# Refining a nanobody against a bacterial glycosyltransferase

An aspartate sits in a surface loop of a glycosyltransferase from Enterobacteriaceae, offering both a negative charge and backbone atoms for hydrogen bonds. Around it lie a short helix and a strand with a tyrosine and an isoleucine. Our binder for this site is a 123-residue nanobody. All structures and binding effects described here are computed, and none has been measured.

Target sequence, possibly a single domain of the enzyme: MKNIAFIITKSEIGGAQTWVNEIANLMKDDCNVYLITSDDGWLTQSNNFHGVYIIPGVKKYFSVSAYFKLIKFLRDNKITSLVASSANAGIYARLAKLACRFNCVYVSHGWSCLYNGDDLKIFFL

Starting nanobody: QVQLVESGGGLVQAGGSLRLSCAASGATVGKLSITWFRQAPGKEREFVAAVYAGSSGPTYLPSVKGRFTISRDNAKNTVYLQMSSLKPEDTAVYYCGGREIEDGVVKHKYRYWGQGTQVTVSS

Co-folded model of the target and the binder:
């Protein structure tokens, strides 16, 4: 099974969080789907994730400790694809690419992008 | 050892109100995420409302939003579910489930459970 993680700054209900939950629901039978976020909330209660990891430092500003926690999680769970659903989450995802091998996808609501190795793909939602 | 104990259930007429309590011991309720569930006979357990350890606001089942309010009283180490405008379809055993976060990992969706409290809403 492929190991896919979604990283999103907040777990309170919203358009981005709803999208993440719906995609996780569609994928959960074919992939091990993980959630990475800054706090417990509406999204972290979902039954659609194989695992949930809370890193408070991803919420407000860049944190070196949050970055290394993210790296450790990606390695420990053998994450092959990381989907970032906010600007701050995208920064962490791009920086994590320096230390880990995975496909990176950035989603902007209004835009979607897929980053696979050195490729960037953008999708409208 | 973390324990959760529900109380406040009973029989009430439709349109009435009840306040359920989920009293915690062995842990500070402010460090727990607490969720109320309900289970009617022959039905699956259903999410009702949640309050979170962090800064996220509470979450409600759509059919109870506006009628039920979940809150936390750290001084009494208790989470409350204030239930108003009760309907016969709210009849169920109500459970509180709790979890804490270990090194950022949510290892169990709900690690701690109460034994439940019966709520019966008559027509």
């Amino acid at each position: 099974m492929k190991n896919i993680a979604f990283i999103i700054t907040k777990s309170e209900i919203g358009g981005a969080q709803t999208w993440v939950n719906e995609i996780a629901n569609l994928m959960k039978d074919d992939c091990n789907v993980y959630l990475i976020t800054s706090d417990d909330g509406w999204l972290t209660q979902s039954n659609n994730f194989h695992g949930v990891y809370i890193i408070p430092g991803v919420k407000k500003y860049f944190s070196v400790s949050a970055y290394f926690k993210l790296i450790k999680f990606l390695r420990d769970n053998k994450i092959t694809s990381l989907v970032a659903s906010s600007a701050n989450a995208g920064i962490y995802a791009r920086l994590a690419k320096l230390a880990c091998r995975f496909n990176c996808v950035y989603v902007s609501h209004g835009w979607s992008c897929l980053y696979n190795g050195d490729d960037l793909k953008i999708f409208f939602l | 050892q973390v324990q959760l104990v529900e109380s406040g259930g009973g029989l009430v007429q439709a349109g009435g109100s009840l306040r359920l309590s989920c009293a915690a011991s062995g842990a500070t309720v402010g460090k727990l995420s607490i969720t109320w569930f309900r289970q009617a006979p022959g039905k699956e357990r259903e999410f009702v409302a949640a309050v979170y350890a962090g800064s996220s606001g509470p979450t409600y089942l759509p059919s109870v939003k506006g009628r039920f309010t979940i809150s936390r009283d750290n001084a009494k180490n208790t989470v409350y579910l204030q239930m108003s405008s009760l309907k016969p379809e709210d009849t169920a055993v109500y459970y509180c489930g709790g979890r804490e976060i270990e090194d950022g990992v949510v290892k169990h969706k709900y690690r701690y459970w109460g034994q439940g409290t019966q709520v019966t809403v008559s027509s």

Residues are numbered sequentially along each chain, without an antibody numbering scheme. At the start, the binder's S33, Y52, S56 and R99 surround the target's aspartate, D40, while CDR3 pairs its backbone with the target's V52 and I54. Each trial makes substitutions in the best design so far and is compared with it.

## Trial 1: G54->R, R99->Y, I101->M

Combining G54->R in CDR2 with R99->Y and I101->M in CDR3 gives a large predicted loss. Originally, R99 forms a salt bridge with the target's D40, and I101 rests against the target's I54. Tyrosine cannot supply that charge, but the variant has no reliable modelled placement, so the cause stays open.

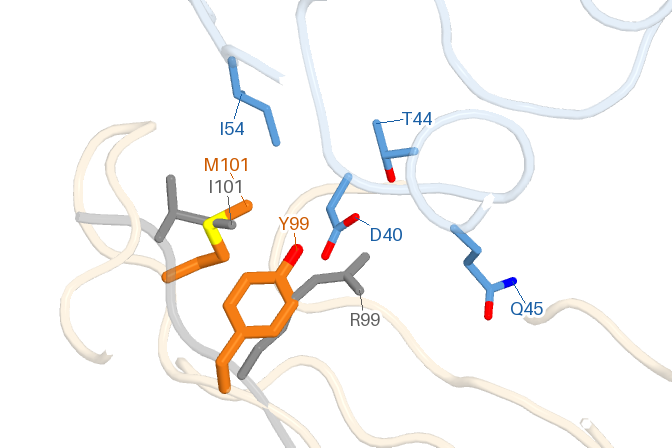
R99->Y and I101->M are laid onto the earlier pose near the target's D40 and I54, with old side chains gray, new ones orange and target residues blue. Only one of the repeated predictions is pictured each time, with dashes for its possible hydrogen bonds; the text counts only contacts that most of the models share.

## Trial 2: T35->P, G104->P, K109->S

T35->P in CDR1, with G104->P and K109->S in CDR3, also brings a large predicted loss. Position 35 stays peripheral. P104 touches the target's Y53 but lacks glycine's backbone hydrogen bond to the target's I54; proline has no amide hydrogen to donate. S109 gives up lysine's bonds to the backbone of the target's Q45 and S46. The pose shifts and the pairing with the target's V52 disappears too.

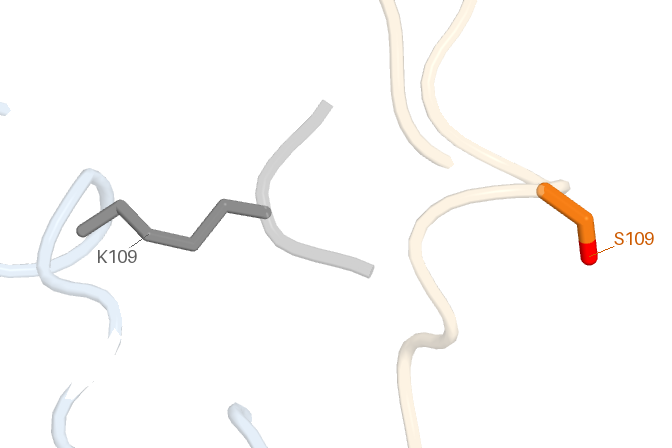
K109->S is shown with the old binder laid onto the new pose.

## Trial 3: R99->S, D103->R, V106->I

The CDR3 substitutions R99->S, D103->R and V106->I produce a predicted loss. S99 trades the salt bridge to the target's D40 for a hydrogen bond to its Q45. Position 103 hardly meets the target either way, and I106 keeps the backbone bond to the target's V52. Losing the charge pair may matter, though no substitution is isolated.

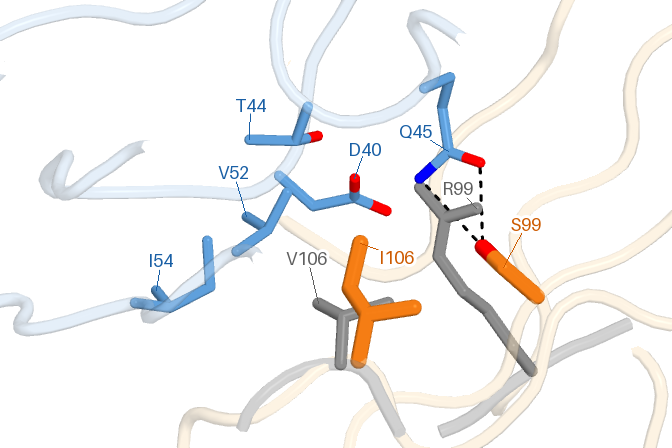
V106->I and R99->S appear with the target's D40, T44, Q45, V52 and I54.

## Trial 4: R99->H, G104->I, K109->G

With R99->H, G104->I and K109->G, the predicted loss is large. No dependable pose emerges. Plausibly, the mostly neutral histidine is a poor partner for the target's D40, glycine cannot reach its Q45 and S46, and branched isoleucine strains the loop. The starting design remains the best so far.

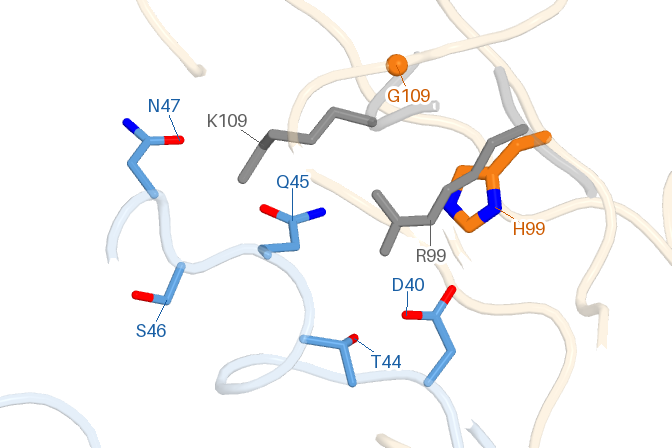
R99->H and K109->G are shown near the target's D40, Q45 and S46.

## Trial 5: G104->N, V105->Y, V106->I

Changing three CDR3 neighbours, G104->N, V105->Y and V106->I, yields a predicted gain. N104 keeps the backbone pairing with the target's I54, adds a side-chain hydrogen bond to that backbone, and touches the target's Y53 and K69. Where valine met only the target's Y53, Y105 also reaches its F73 and hydrogen-bonds to its N77. I106 extends valine's packing to the target's D40 and T44.

The larger side chains seem to fill space while preserving the strand pairing. They share the credit, and all three are carried forward.

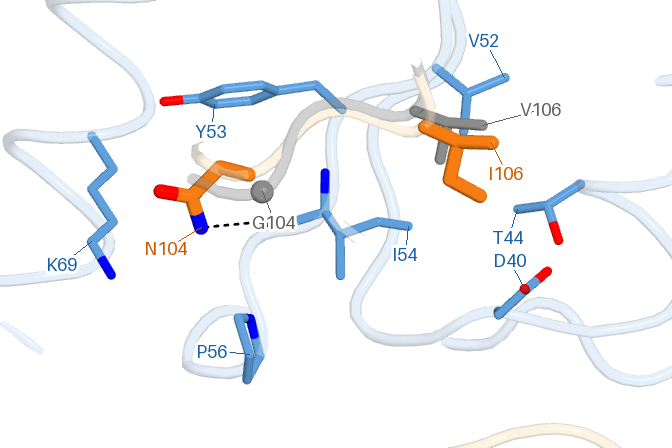
V106->I and G104->N are drawn with the target's D40, T44, V52, Y53, I54 and K69.

## Trial 6: G54->R

On its own, G54->R causes a large predicted loss. Glycine only grazes the target's D39, whereas arginine packs against it without forming a salt bridge. Meanwhile the binder's Y52, S55 and G57 lose hydrogen bonds to the target's Q45, D39 and E12, respectively. CDR2 probably needs glycine's small size or flexibility here.

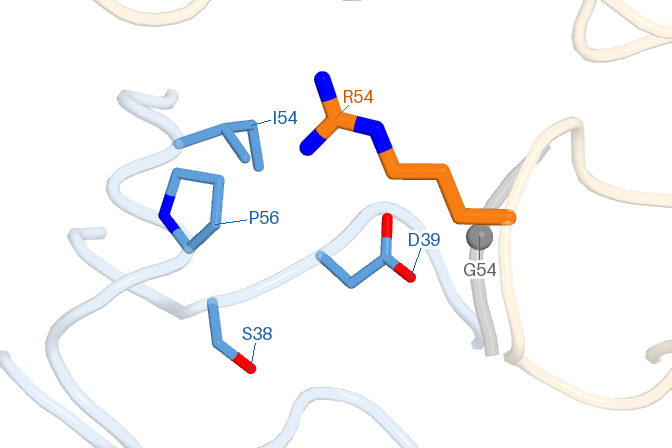
G54->R is shown with the target's S38, D39, I54 and P56.

## Trial 7: A53->S

A53->S in CDR2 results in a predicted loss. Neither side chain steadily contacts the target, so the effect is probably indirect. The pose shifts: the binder's Y52 leaves the target's G41 and Q45 for its I54, and framework F47 meets the target's G41 and W42.

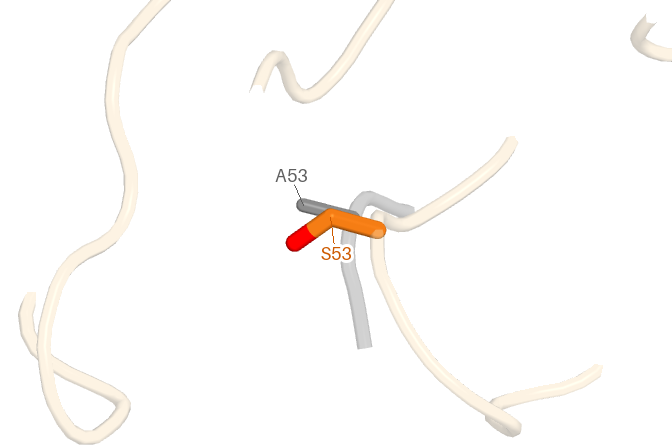
A53->S is shown with the old binder laid onto the new pose.

## Trial 8: G57->A, Y105->W, Y110->F

Together, G57->A in CDR2 and Y105->W and Y110->F in CDR3 lead to a predicted loss. In a shifted pose, A57 lacks glycine's backbone bond to the target's E12. W105 spreads onto the target's Y34, G51 and V52 but drops the hydrogen bond to its N77. F110, without a hydroxyl, packs against the target's Q45 instead of bonding to it. Broader packing alone does not guarantee a better design.

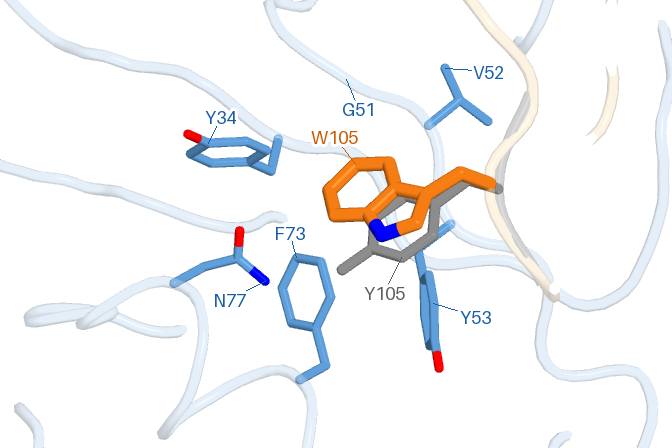
Y105->W appears with the target's Y34, G51, V52, Y53, F73 and N77.

## Trial 9: N104->Y

For N104->Y, the outcome is a predicted loss. Tyrosine still touches the target's Y53, but both hydrogen bonds to its I54 vanish, and the binder's Y105 loses the target's F73 and N77. Glycine and asparagine tolerate unusual backbone angles, which may explain why only they show the pairing at this position.

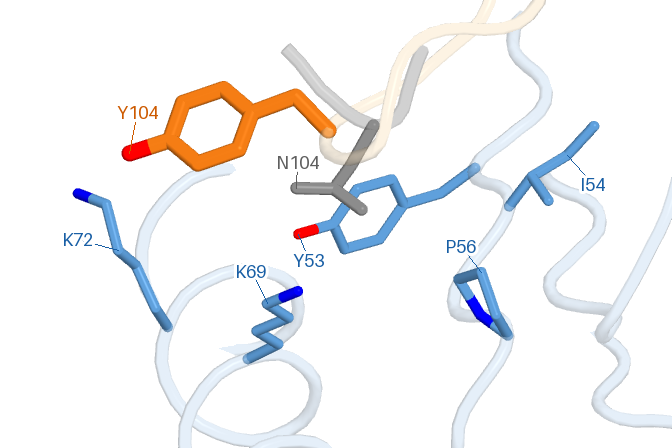
N104->Y is drawn with the target's Y53, I54 and K69.

## Trial 10: Y105->R

Y105->R leaves predicted binding essentially unchanged. Arginine gives up the target's F73 and N77, but packs along its Y53 and hydrogen-bonds to it. An aromatic ring therefore seems optional here. With no clear gain, tyrosine stays.

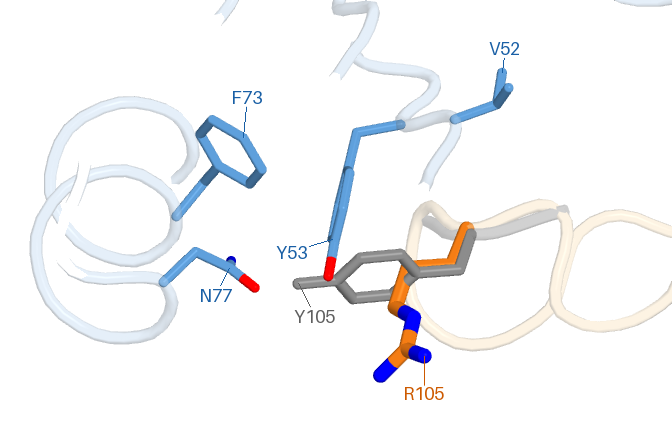
Y105->R is shown with the target's V52, Y53, F73 and N77.

## Trial 11: S56->G

A large predicted loss follows S56->G in CDR2. The serine hydrogen-bonds to the backbone of the target's D40, and the variant cannot be placed with confidence. Glycine removes the hydroxyl and may also loosen the loop.

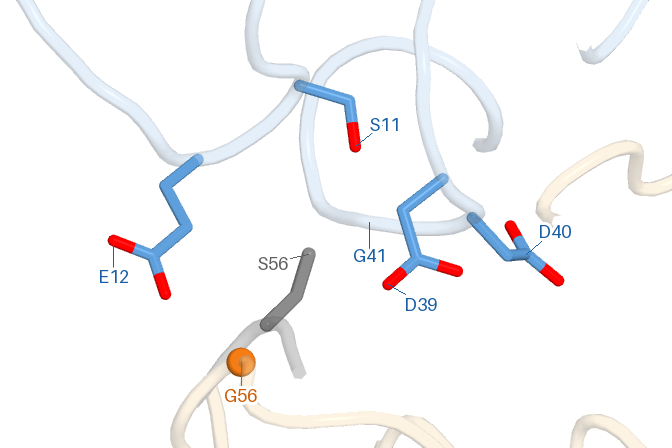
S56->G is laid onto the earlier pose near the target's D39, D40 and G41.

## Trial 12: D103->R

Tested alone, the CDR3 charge reversal D103->R gives a predicted loss. Both residues merely brush the target's Y53, so the contacts offer no explanation.

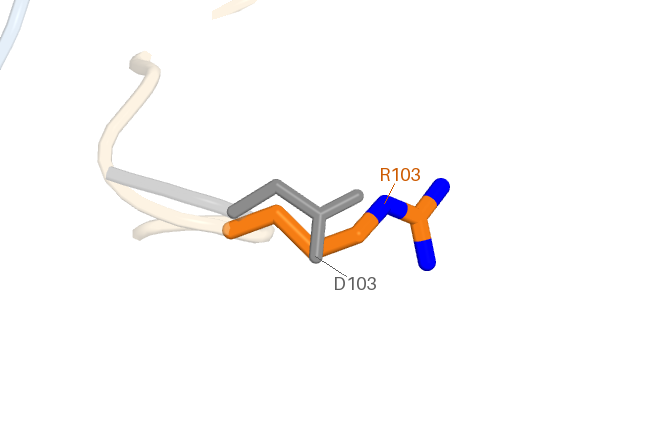
D103->R is shown in close-up.

## Trial 13: Y52->S

Y52->S in CDR2 carries a large predicted loss. The tyrosine covers the target's D40, G41 and Q45 and hydrogen-bonds to the last. Serine bonds to the target's D39 instead, the pose shifts, and the binder's S55 and S56 lose their bonds to the target's D39 and D40. The ring's bulk probably helps seat the whole loop.

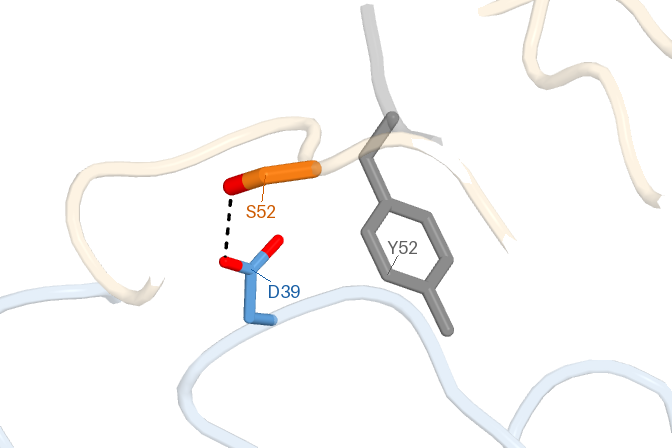
Y52->S appears with the target's D39, with the old binder laid onto the new pose.

## Trial 14: G57->S

G57->S delivers a predicted gain. Serine loses glycine's backbone bond to the target's E12 and only skims its D39 and K59. The pose shifts, moving the binder's Y52 off the target's G41 and Q45, while framework F37 meets the target's Q45 and F47 meets its G41 and W42. Similar shifts accompany the losses in trials 7 and 8, so these contacts alone do not explain the gain. S57 is carried forward.

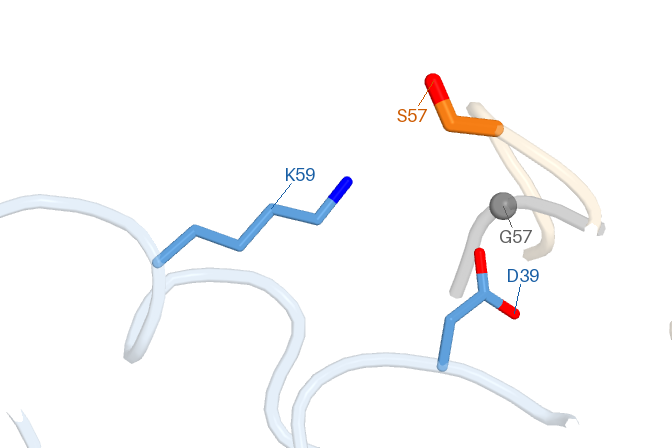
G57->S appears with the target's D39 and K59, with the old binder laid onto the new pose.

## Trial 15: Y105->F, I106->V, Y110->F

Trimming CDR3 with Y105->F, I106->V and Y110->F ends in a large predicted loss. Beforehand, Y105 covers the target's G51, V52, Y53 and F73, I106 pairs with its V52, and Y110 lies against its Q45. Only two hydroxyls and a methyl group are removed, yet no convincing pose remains to show which matters.

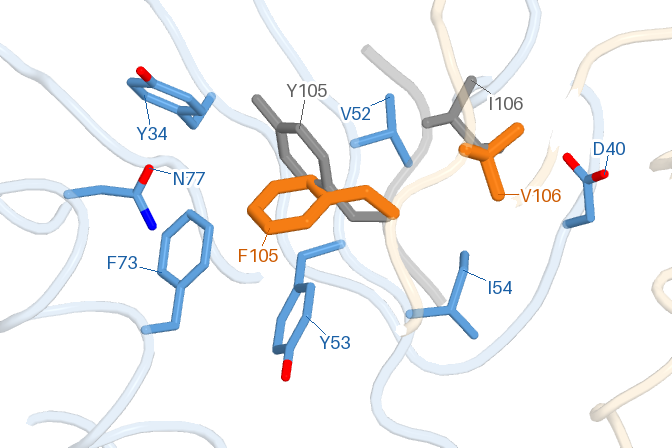
Y105->F and I106->V are drawn with the target's V52, Y53, I54 and F73.

## The final design

The best design overall comes from trial 14 and carries G57->S, G104->N, V105->Y and V106->I. It shows a large predicted gain over the start, with a confidently modelled interface.

Final sequence: QVQLVESGGGLVQAGGSLRLSCAASGATVGKLSITWFRQAPGKEREFVAAVYAGSSSPTYLPSVKGRFTISRDNAKNTVYLQMSSLKPEDTAVYYCGGREIEDNYIKHKYRYWGQGTQVTVSS

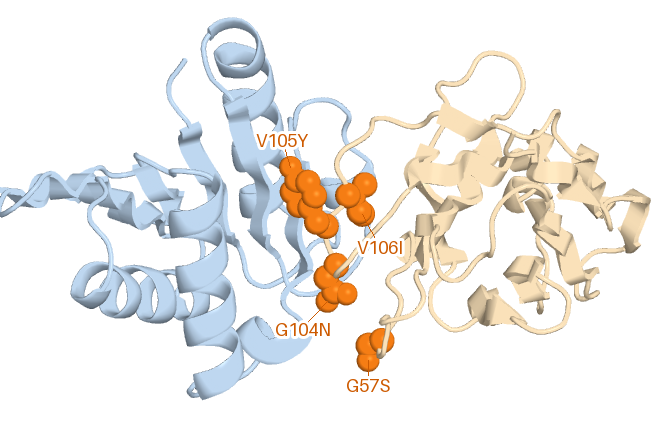
The final complex shows the target in pale blue and the binder in pale orange, with substituted side chains as orange spheres.

## What this target wants from a binder

The predictions favor a CDR3 that pairs with the target's V52 and I54. On the binder, this suggests asparagine at 104, a long side chain such as tyrosine or arginine at 105, and isoleucine at 106, although isoleucine's own contribution is never isolated.

At the target's acidic D39 and D40, they favor small hydrogen-bonding residues: the binder's S33, S55 and T59 in the final pose. They also favor keeping the binder's bulky Y52, small A53 and G54, and serines at 56 and 57. The binder's aromatic F37, F47 and Y110 cover the target's G41, W42 and Q45, and its K65 forms a salt bridge with the target's E12. R99 and K109 seem worth keeping, though they are only ever replaced in combinations.

The predictions disfavor arginine at binder positions 54 and 103, shrinking Y52 or S56, and any residue at 104 that breaks the backbone pairing.